The target is a phage tail assembly protein from Acinetobacter, or possibly one domain of it.

Target sequence: MNAKTKEISLTQGFTRGELKITTITLQRPNTGHCRGLNLKDVLSFEINALAVLLPRITQPSMTSQDVYELELMDTLKIAEAITGFLENTESSPSV

Starting nanobody, numbered sequentially rather than by an antibody scheme: QVQLQESGGGLVQSGGSLRLSCAASRNTDNMPFSGWYRQAPGNQRELVASILKNGISGYVDSVKGRFTISRDIAENTVYLQMNSLNPEDTAVYYCKGVLLEDLLLFSYWGKGTQVTVSS

Structure prediction before any mutation:
């Protein structure tokens, strides 16, 4: 069963004032978090969609600029976590 | 249905190279996330490298500069080029592919391939 939240250790992370943030808590996205987003873009990890979604589901809250400036591996760690929240546990699509 | 099959593992001396392949049995155009994971005895399976559909790729620090992930869409195959191998890289390597079908994500794993790096 997928948890409601997941803590992620970022490699480079992002800056908030003088603080370097390298640990975030990510919430499982719901329909409200995806408001105004194309669901296919979210599920494909399209960067502009993530720049809207991640501010809504991260603690400490990211800004869209924080998302656009993430190191690539940090983006991939976040994408992996979102996959874990949203994946189906079946081994293949329904027939 | 998608089956993932890893190949290219084996025994190699420290400093050597291996190229892992992960062949999918079907079209991978709708695979937003794929990656290579490894599991050494007594450890949890860990992400090593991943690549998104748009070509963005990333690596854990321990393999940066030594490993390269790539994807051949025409051959439905994901590769991991592993250079400058050292004994700490010894593990079973697993391929993961995440398919997007009908707005649902489905994860598939390969069976794994052993990589052993000797001194």

All structures and binding outcomes here are predictions from modelled complexes, not measurements.

The first round introduces S50I/F106Y/Y108N. In the starting binder, S50 in CDR2 rests against target L76, while in CDR3 F106 lies against target N88 and P93 and Y108 has no steady partner. Predicted affinity after these changes stands above that of the starting design, and the variant becomes the running best. I50 still meets L76, Y106 lies against N88 and E90, and N108 grazes E90. Isoleucine plausibly covers the helical leucine better than serine does, although the credit cannot be assigned to any one change.

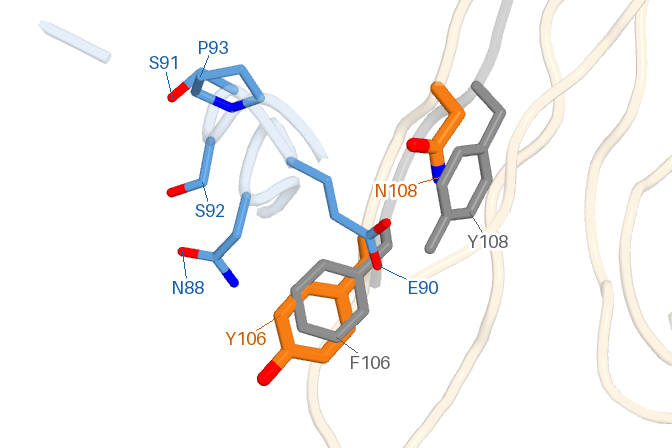
F106Y/Y108N beside target N88, E90 and P93, with old side chains in gray, new ones in orange and target residues in blue. Here and below, any dashes link polar atoms that lie close in one sampled model; only those that persist from model to model count as bonds in the text.

Next comes I50V/G58L/S107W. Binder I50 contacts target L76, G58 in CDR2 skims M73 and L76, and S107 in CDR3 hydrogen-bonds to E87 while pairing its backbone with N88. In predicted binding, the running best holds a large advantage. The variant cannot be placed reliably on the target, so no new contacts can be read. Large side chains may crowd the places held by glycine and serine.

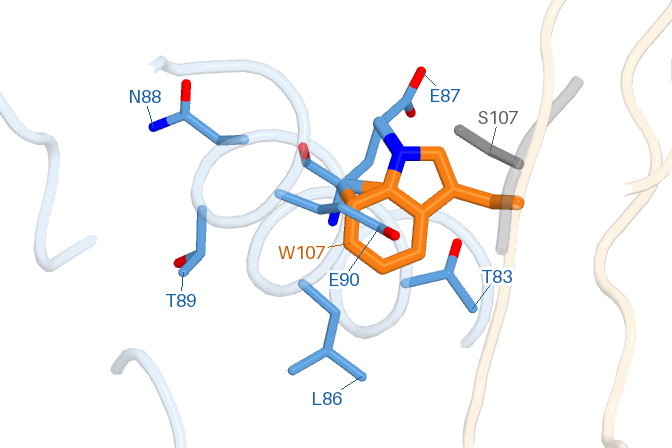
S107W with target residues T83 and L86 through E90.

F33Y/I50S/Y106F alters CDR1, where F33 touches target F45 and E80, and restores the original residues facing target L76 and the N88/E90 loop. Given these changes, the model expects diminished binding. Y33 keeps only E80, S50 merely brushes M73 and L76, and F106 keeps N88 without E90. Thinner contact at each site could explain the decline.

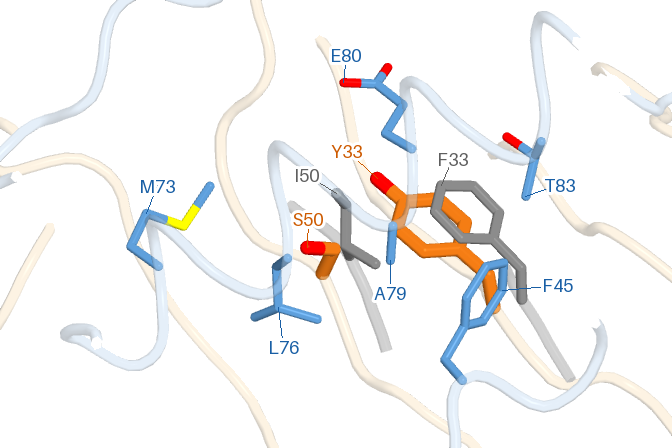
F33Y/I50S near target F45, M73, L76 and E80.

S107L replaces only the CDR3 serine that bonds to target E87 and N88. The model suggests that this hinders recognition of the target. Leucine leans on E87, but both the side-chain hydrogen bond and the backbone pairing disappear. Binder K96 also trades its salt bridge with E87 for a hydrogen bond to target T83. The small hydroxyl side chain therefore seems to help organize the polar network around E87, which leucine cannot join.

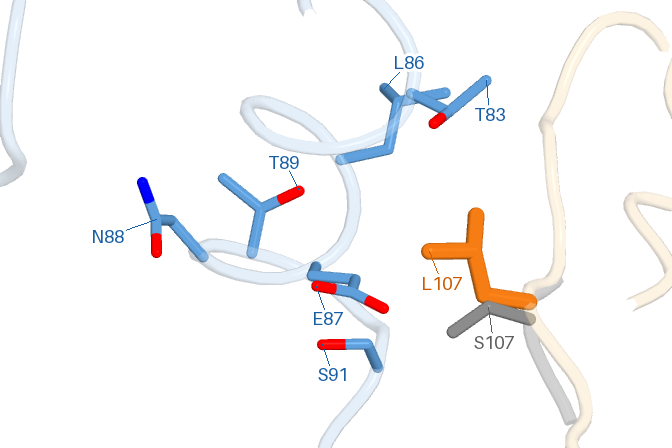
S107L beside target L86, E87 and N88.

In G58M/V98N/N108H, the original glycine lies at the edge of target M73 and L76, V98 in CDR3 sits against T83, and N108 just reaches E90. The variant is likely to bind far less avidly than the running best. No dependable complex emerges, leaving the cause open, though this is again a design with a long side chain at position 58.

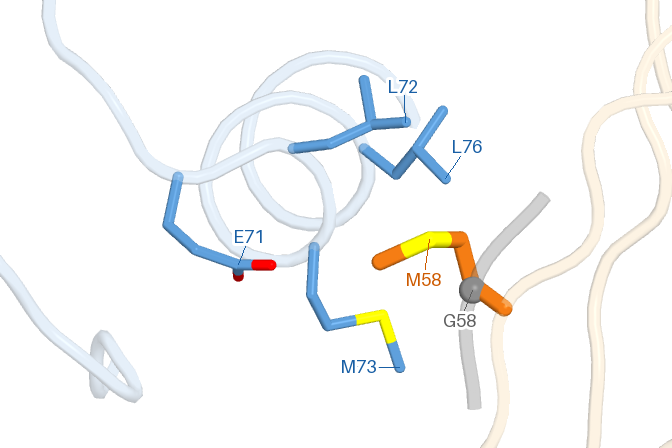
G58M near target L72, M73 and L76.

L104N/L105N/Y106H rewrites a stretch of CDR3. L104 lightly touches target L43 and N88, L105 rests on L43 and makes backbone hydrogen bonds with N88, and Y106 meets N88 and E90. The predicted result is a major setback. The binder shifts, both asparagines only graze N88, and H106 moves against target L86. Binder L103 leaves target K40, and the bond from S107 to E87 breaks. Making this stretch polar probably removes the hydrophobic support that positions the loop.

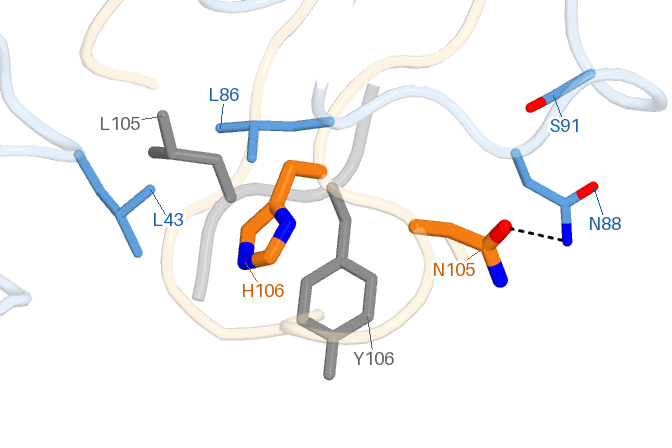
L105N/Y106H near target L43, L86 and N88, with the old binder laid onto the new pose.

L105V shortens just the leucine that contacts target L43 and N88. Modelled affinity falls far below that of the running best. Valine still reaches L43, adds L86 and E87, and keeps its backbone pairing with N88, but another hydrogen bond to N88 goes. Binder S107 loses its own pairing with N88, L103 leaves target K40, and I56 leaves target L76. A shorter side chain that branches next to the backbone may seat the loop differently, at a cost to its neighbours.

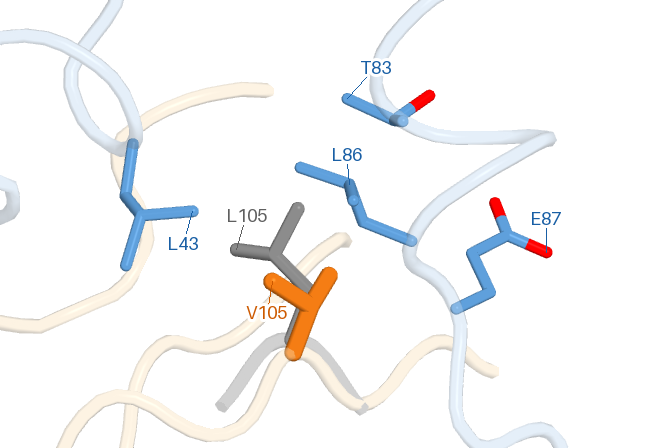
L105V among target L43, T83, L86 and E87.

The following round enlarges three residues through F33Y/L52F/G58A. F33 contacts target F45 and E80, L52 in CDR2 spans F45 and L76, and G58 sits close to M73 and L76. The computed comparison strongly favors the running best. Y33 adds L76 and a hydrogen bond to T83, and A58 meets L72 and M73, but F52 loses F45. Binder K96 switches its salt bridge from target E87 to E80, and L105 loses a hydrogen bond to N88. The added bulk appears to gain local contacts while disturbing those of CDR3.

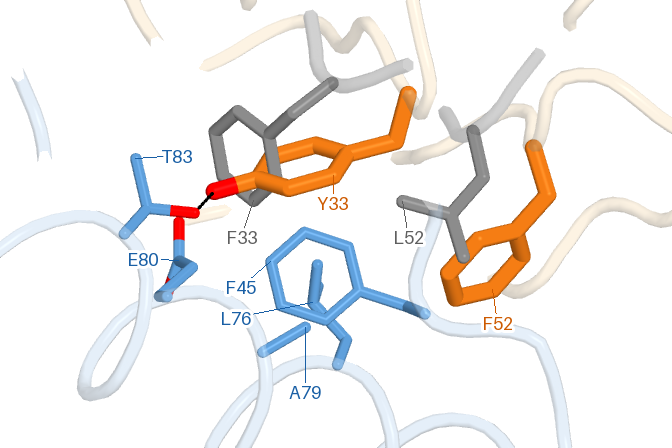
F33Y/L52F with target F45, L76, E80 and T83.

I56E/V98L/L100I changes the CDR2 isoleucine lying against target L72 and L76, together with the CDR3 residues touching T83 and L43, respectively. The model expects sharply diminished binding. It finds no trustworthy arrangement for the pair. Placing a charged glutamate against two leucines is a plausible liability, although the reshaped CDR3 side chains may also contribute.

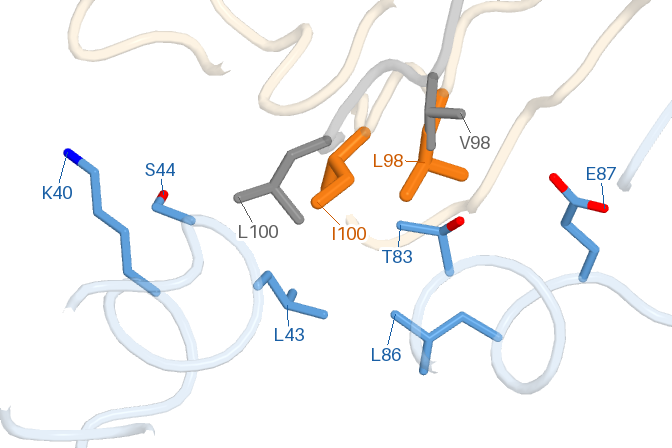
V98L/L100I near target L43, T83 and E87.

With L100Y/L105W/N108R, aromatic rings replace two leucines that share target L43, and arginine replaces the asparagine bordering E90. Modelling suggests that this severely hinders recognition. The binder moves, Y100 and R108 find no steady partners, and W105 touches L43 without the backbone bonds to N88. Binder S107 also loses its bond to target E87. The rings may be too large to fit around L43 while CDR3 stays aligned with the target loop.

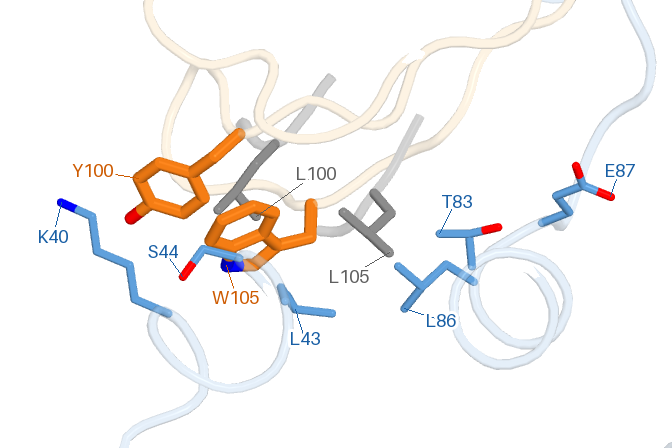
L100Y/L105W near target K40, L43 and L86.

V98T exchanges a methyl group for a hydroxyl in the CDR3 residue resting on target T83. This variant is predicted to bind more avidly than the running best, and it is carried forward. T98 retains the T83 contact, while binder F33 shifts from target F45 to T83 and P32 loses target S44. Threonine preserves valine's shape and may better suit the polar surroundings of T83 and E87, but no new hydrogen bond appears to confirm that explanation.

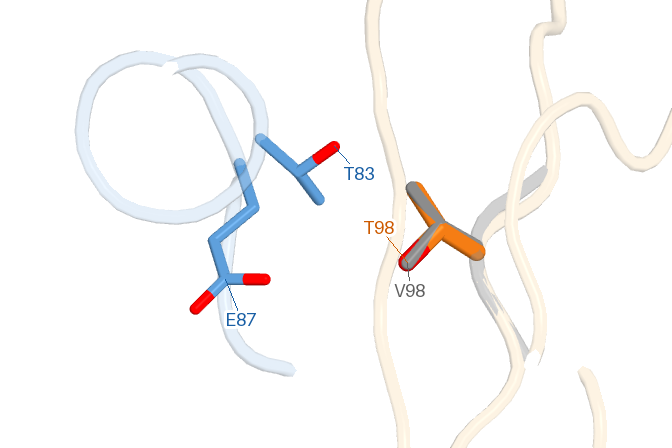
V98T beside target T83 and E87.

F33V removes the CDR1 ring that now lies against target E80 and T83. The predicted effect is a large setback. Valine touches only target F45, and binder P32 and L52 both lose their contacts with that residue. New contacts from binder R45 and W109 to target P93 evidently do not compensate. The ring probably provides the reach needed to seat CDR1 against the helix.

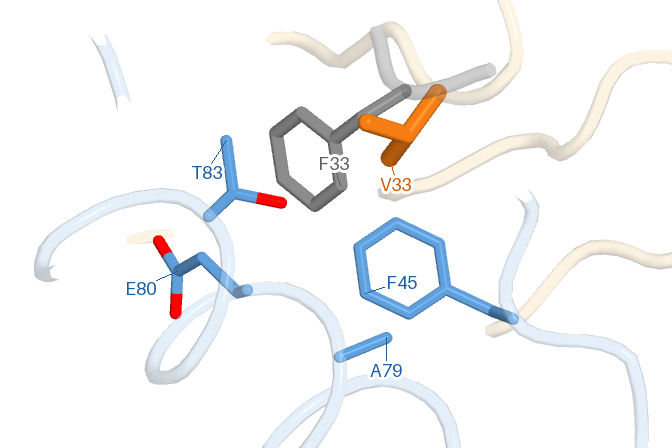
F33V with target F45, A79, E80 and T83.

N54S concerns a CDR2 residue with no lasting target contact. Predicted affinity stands about level with that of the running best, which is retained. Serine likewise finds no partner, although binder P32 regains target S44. An exchange of small polar residues outside the interface would be expected to matter little.

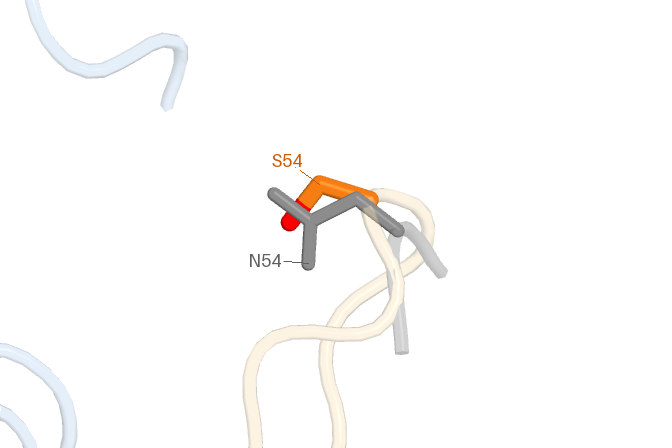
N54S, with no target residue close enough to be drawn.

L105T revisits a leucine that now touches target L43, L86 and E87 and bonds through its backbone to N88. Modelled binding gives the running best a wide advantage. Threonine hydrogen-bonds to the backbone of L86 but keeps none of the leucine's contacts, and binder P32 and L52 lose target F45. Together with the valine result, this suggests that the site needs leucine's length and shape as well as its hydrophobicity.

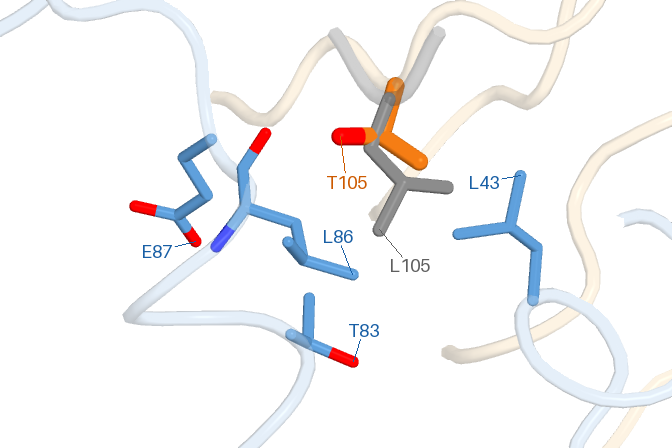
L105T among target L43, T83, L86 and E87.

In Y59N/L100G/N108L, the CDR2 tyrosine skims target M73, L100 rests on L43, and N108 now grazes P93. The model expects reduced binding. N59 remains marginally in touch with M73 and L108 meets target S92, but G100 has no steady contact, and binder Q1 leaves target E90. Uncovering part of L43 is a likely cost, though this round does not isolate it.

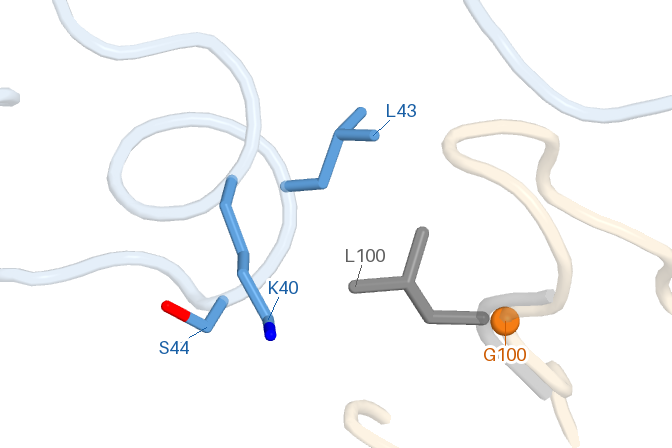
L100G near target K40, L43 and S44.

L103Y/L104P/Y106F alters the CDR3 residues that respectively lie against target K40, brush L43 and N88, and rest on N88. The model suggests greatly impaired recognition. Y103 loses K40, P104 settles against N88, and F106 retains only a slight contact there. Binder T98 gains a hydrogen bond to target E87, while L105 loses one to N88. Proline may restrict the backbone just where the loop must align with the target.

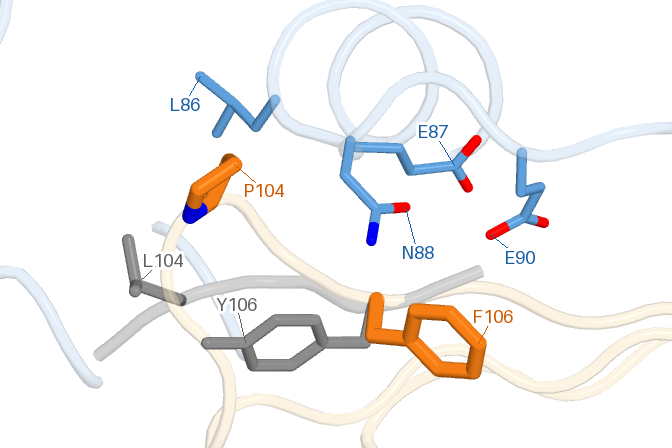
L104P/Y106F beside target L86, E87, N88 and E90.

F33Y/L105V/Y106K changes the ring against target E80 and T83, the leucine among L43, L86 and E87, and the tyrosine beside N88. The variant is likely to bind much less avidly than the running best. K106 forms a salt bridge with target E90, but Y33 touches only F45 and V105 only L43, without the N88 backbone bonds. An exposed charge pair probably cannot offset these losses, particularly as L105V was already predicted to be costly alone.

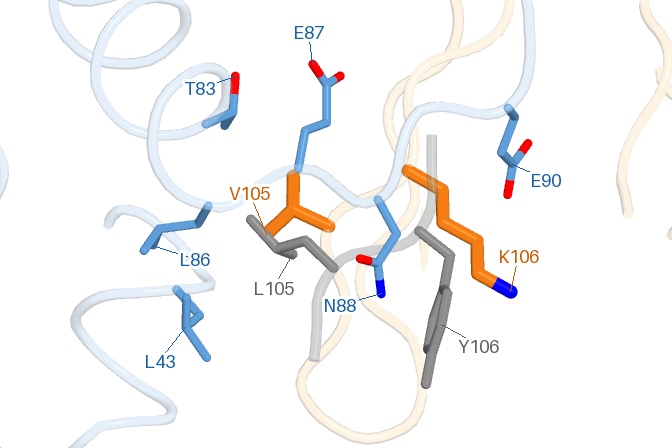
L105V/Y106K near target L43, N88 and E90.

Y59I replaces the CDR2 tyrosine at the fringe of target M73. The predicted result is an improvement, and the change is kept. Isoleucine touches M73 just as lightly, so the contacts do not explain the gain.

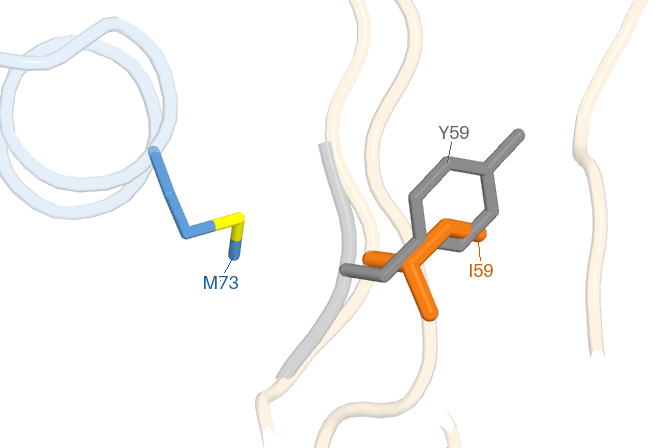
Y59I beside target M73.

This last variant is the best overall. It carries S50I/Y59I/V98T/F106Y/Y108N, has a confidently modelled interface, and is predicted to bind far better than the starting design.

Final sequence: QVQLQESGGGLVQSGGSLRLSCAASRNTDNMPFSGWYRQAPGNQRELVAIILKNGISGIVDSVKGRFTISRDIAENTVYLQMNSLNPEDTAVYYCKGTLLEDLLLYSNWGKGTQVTVSS

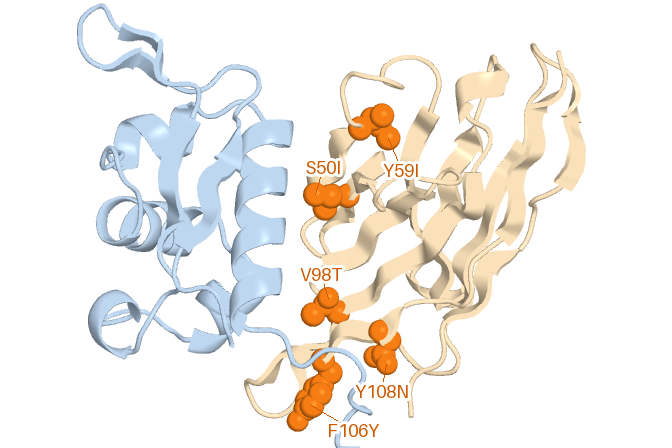
The final complex, with the target in pale blue, the binder in pale orange and side chains that differ from the start as orange spheres.

The predictions favor a binder that covers the target's hydrophobic patches while aligning CDR3 with the loop at E87 and N88. Leucine at binder position 105 has the clearest support, contacting target L43 and L86 while its backbone bonds to N88. Binder L100 and L103 extend the cover over target L43, L39 and K40. Around target E87, the favored residues are polar: serine at 107 for a hydrogen bond, lysine at 96 for a salt bridge, and threonine at 98 against neighbouring T83. Binder Y106 rests beside target N88, while F33 and framework Y37 meet target E80. In CDR2, aliphatic I50, L52 and I56 surround target L76, and isoleucine is preferred to tyrosine at 59.

Single changes argue against shorter, β-branched residues at 105, a valine in place of the ring at 33, and a bulky hydrophobic residue at 107. Combined changes argue, less conclusively, against enlarging G58, tyrosine at 33, charge at 56, proline at 104 and aromatic replacements for the CDR3 leucines. New contacts are generally not favored when they come at the expense of the bonds to target E87 and N88.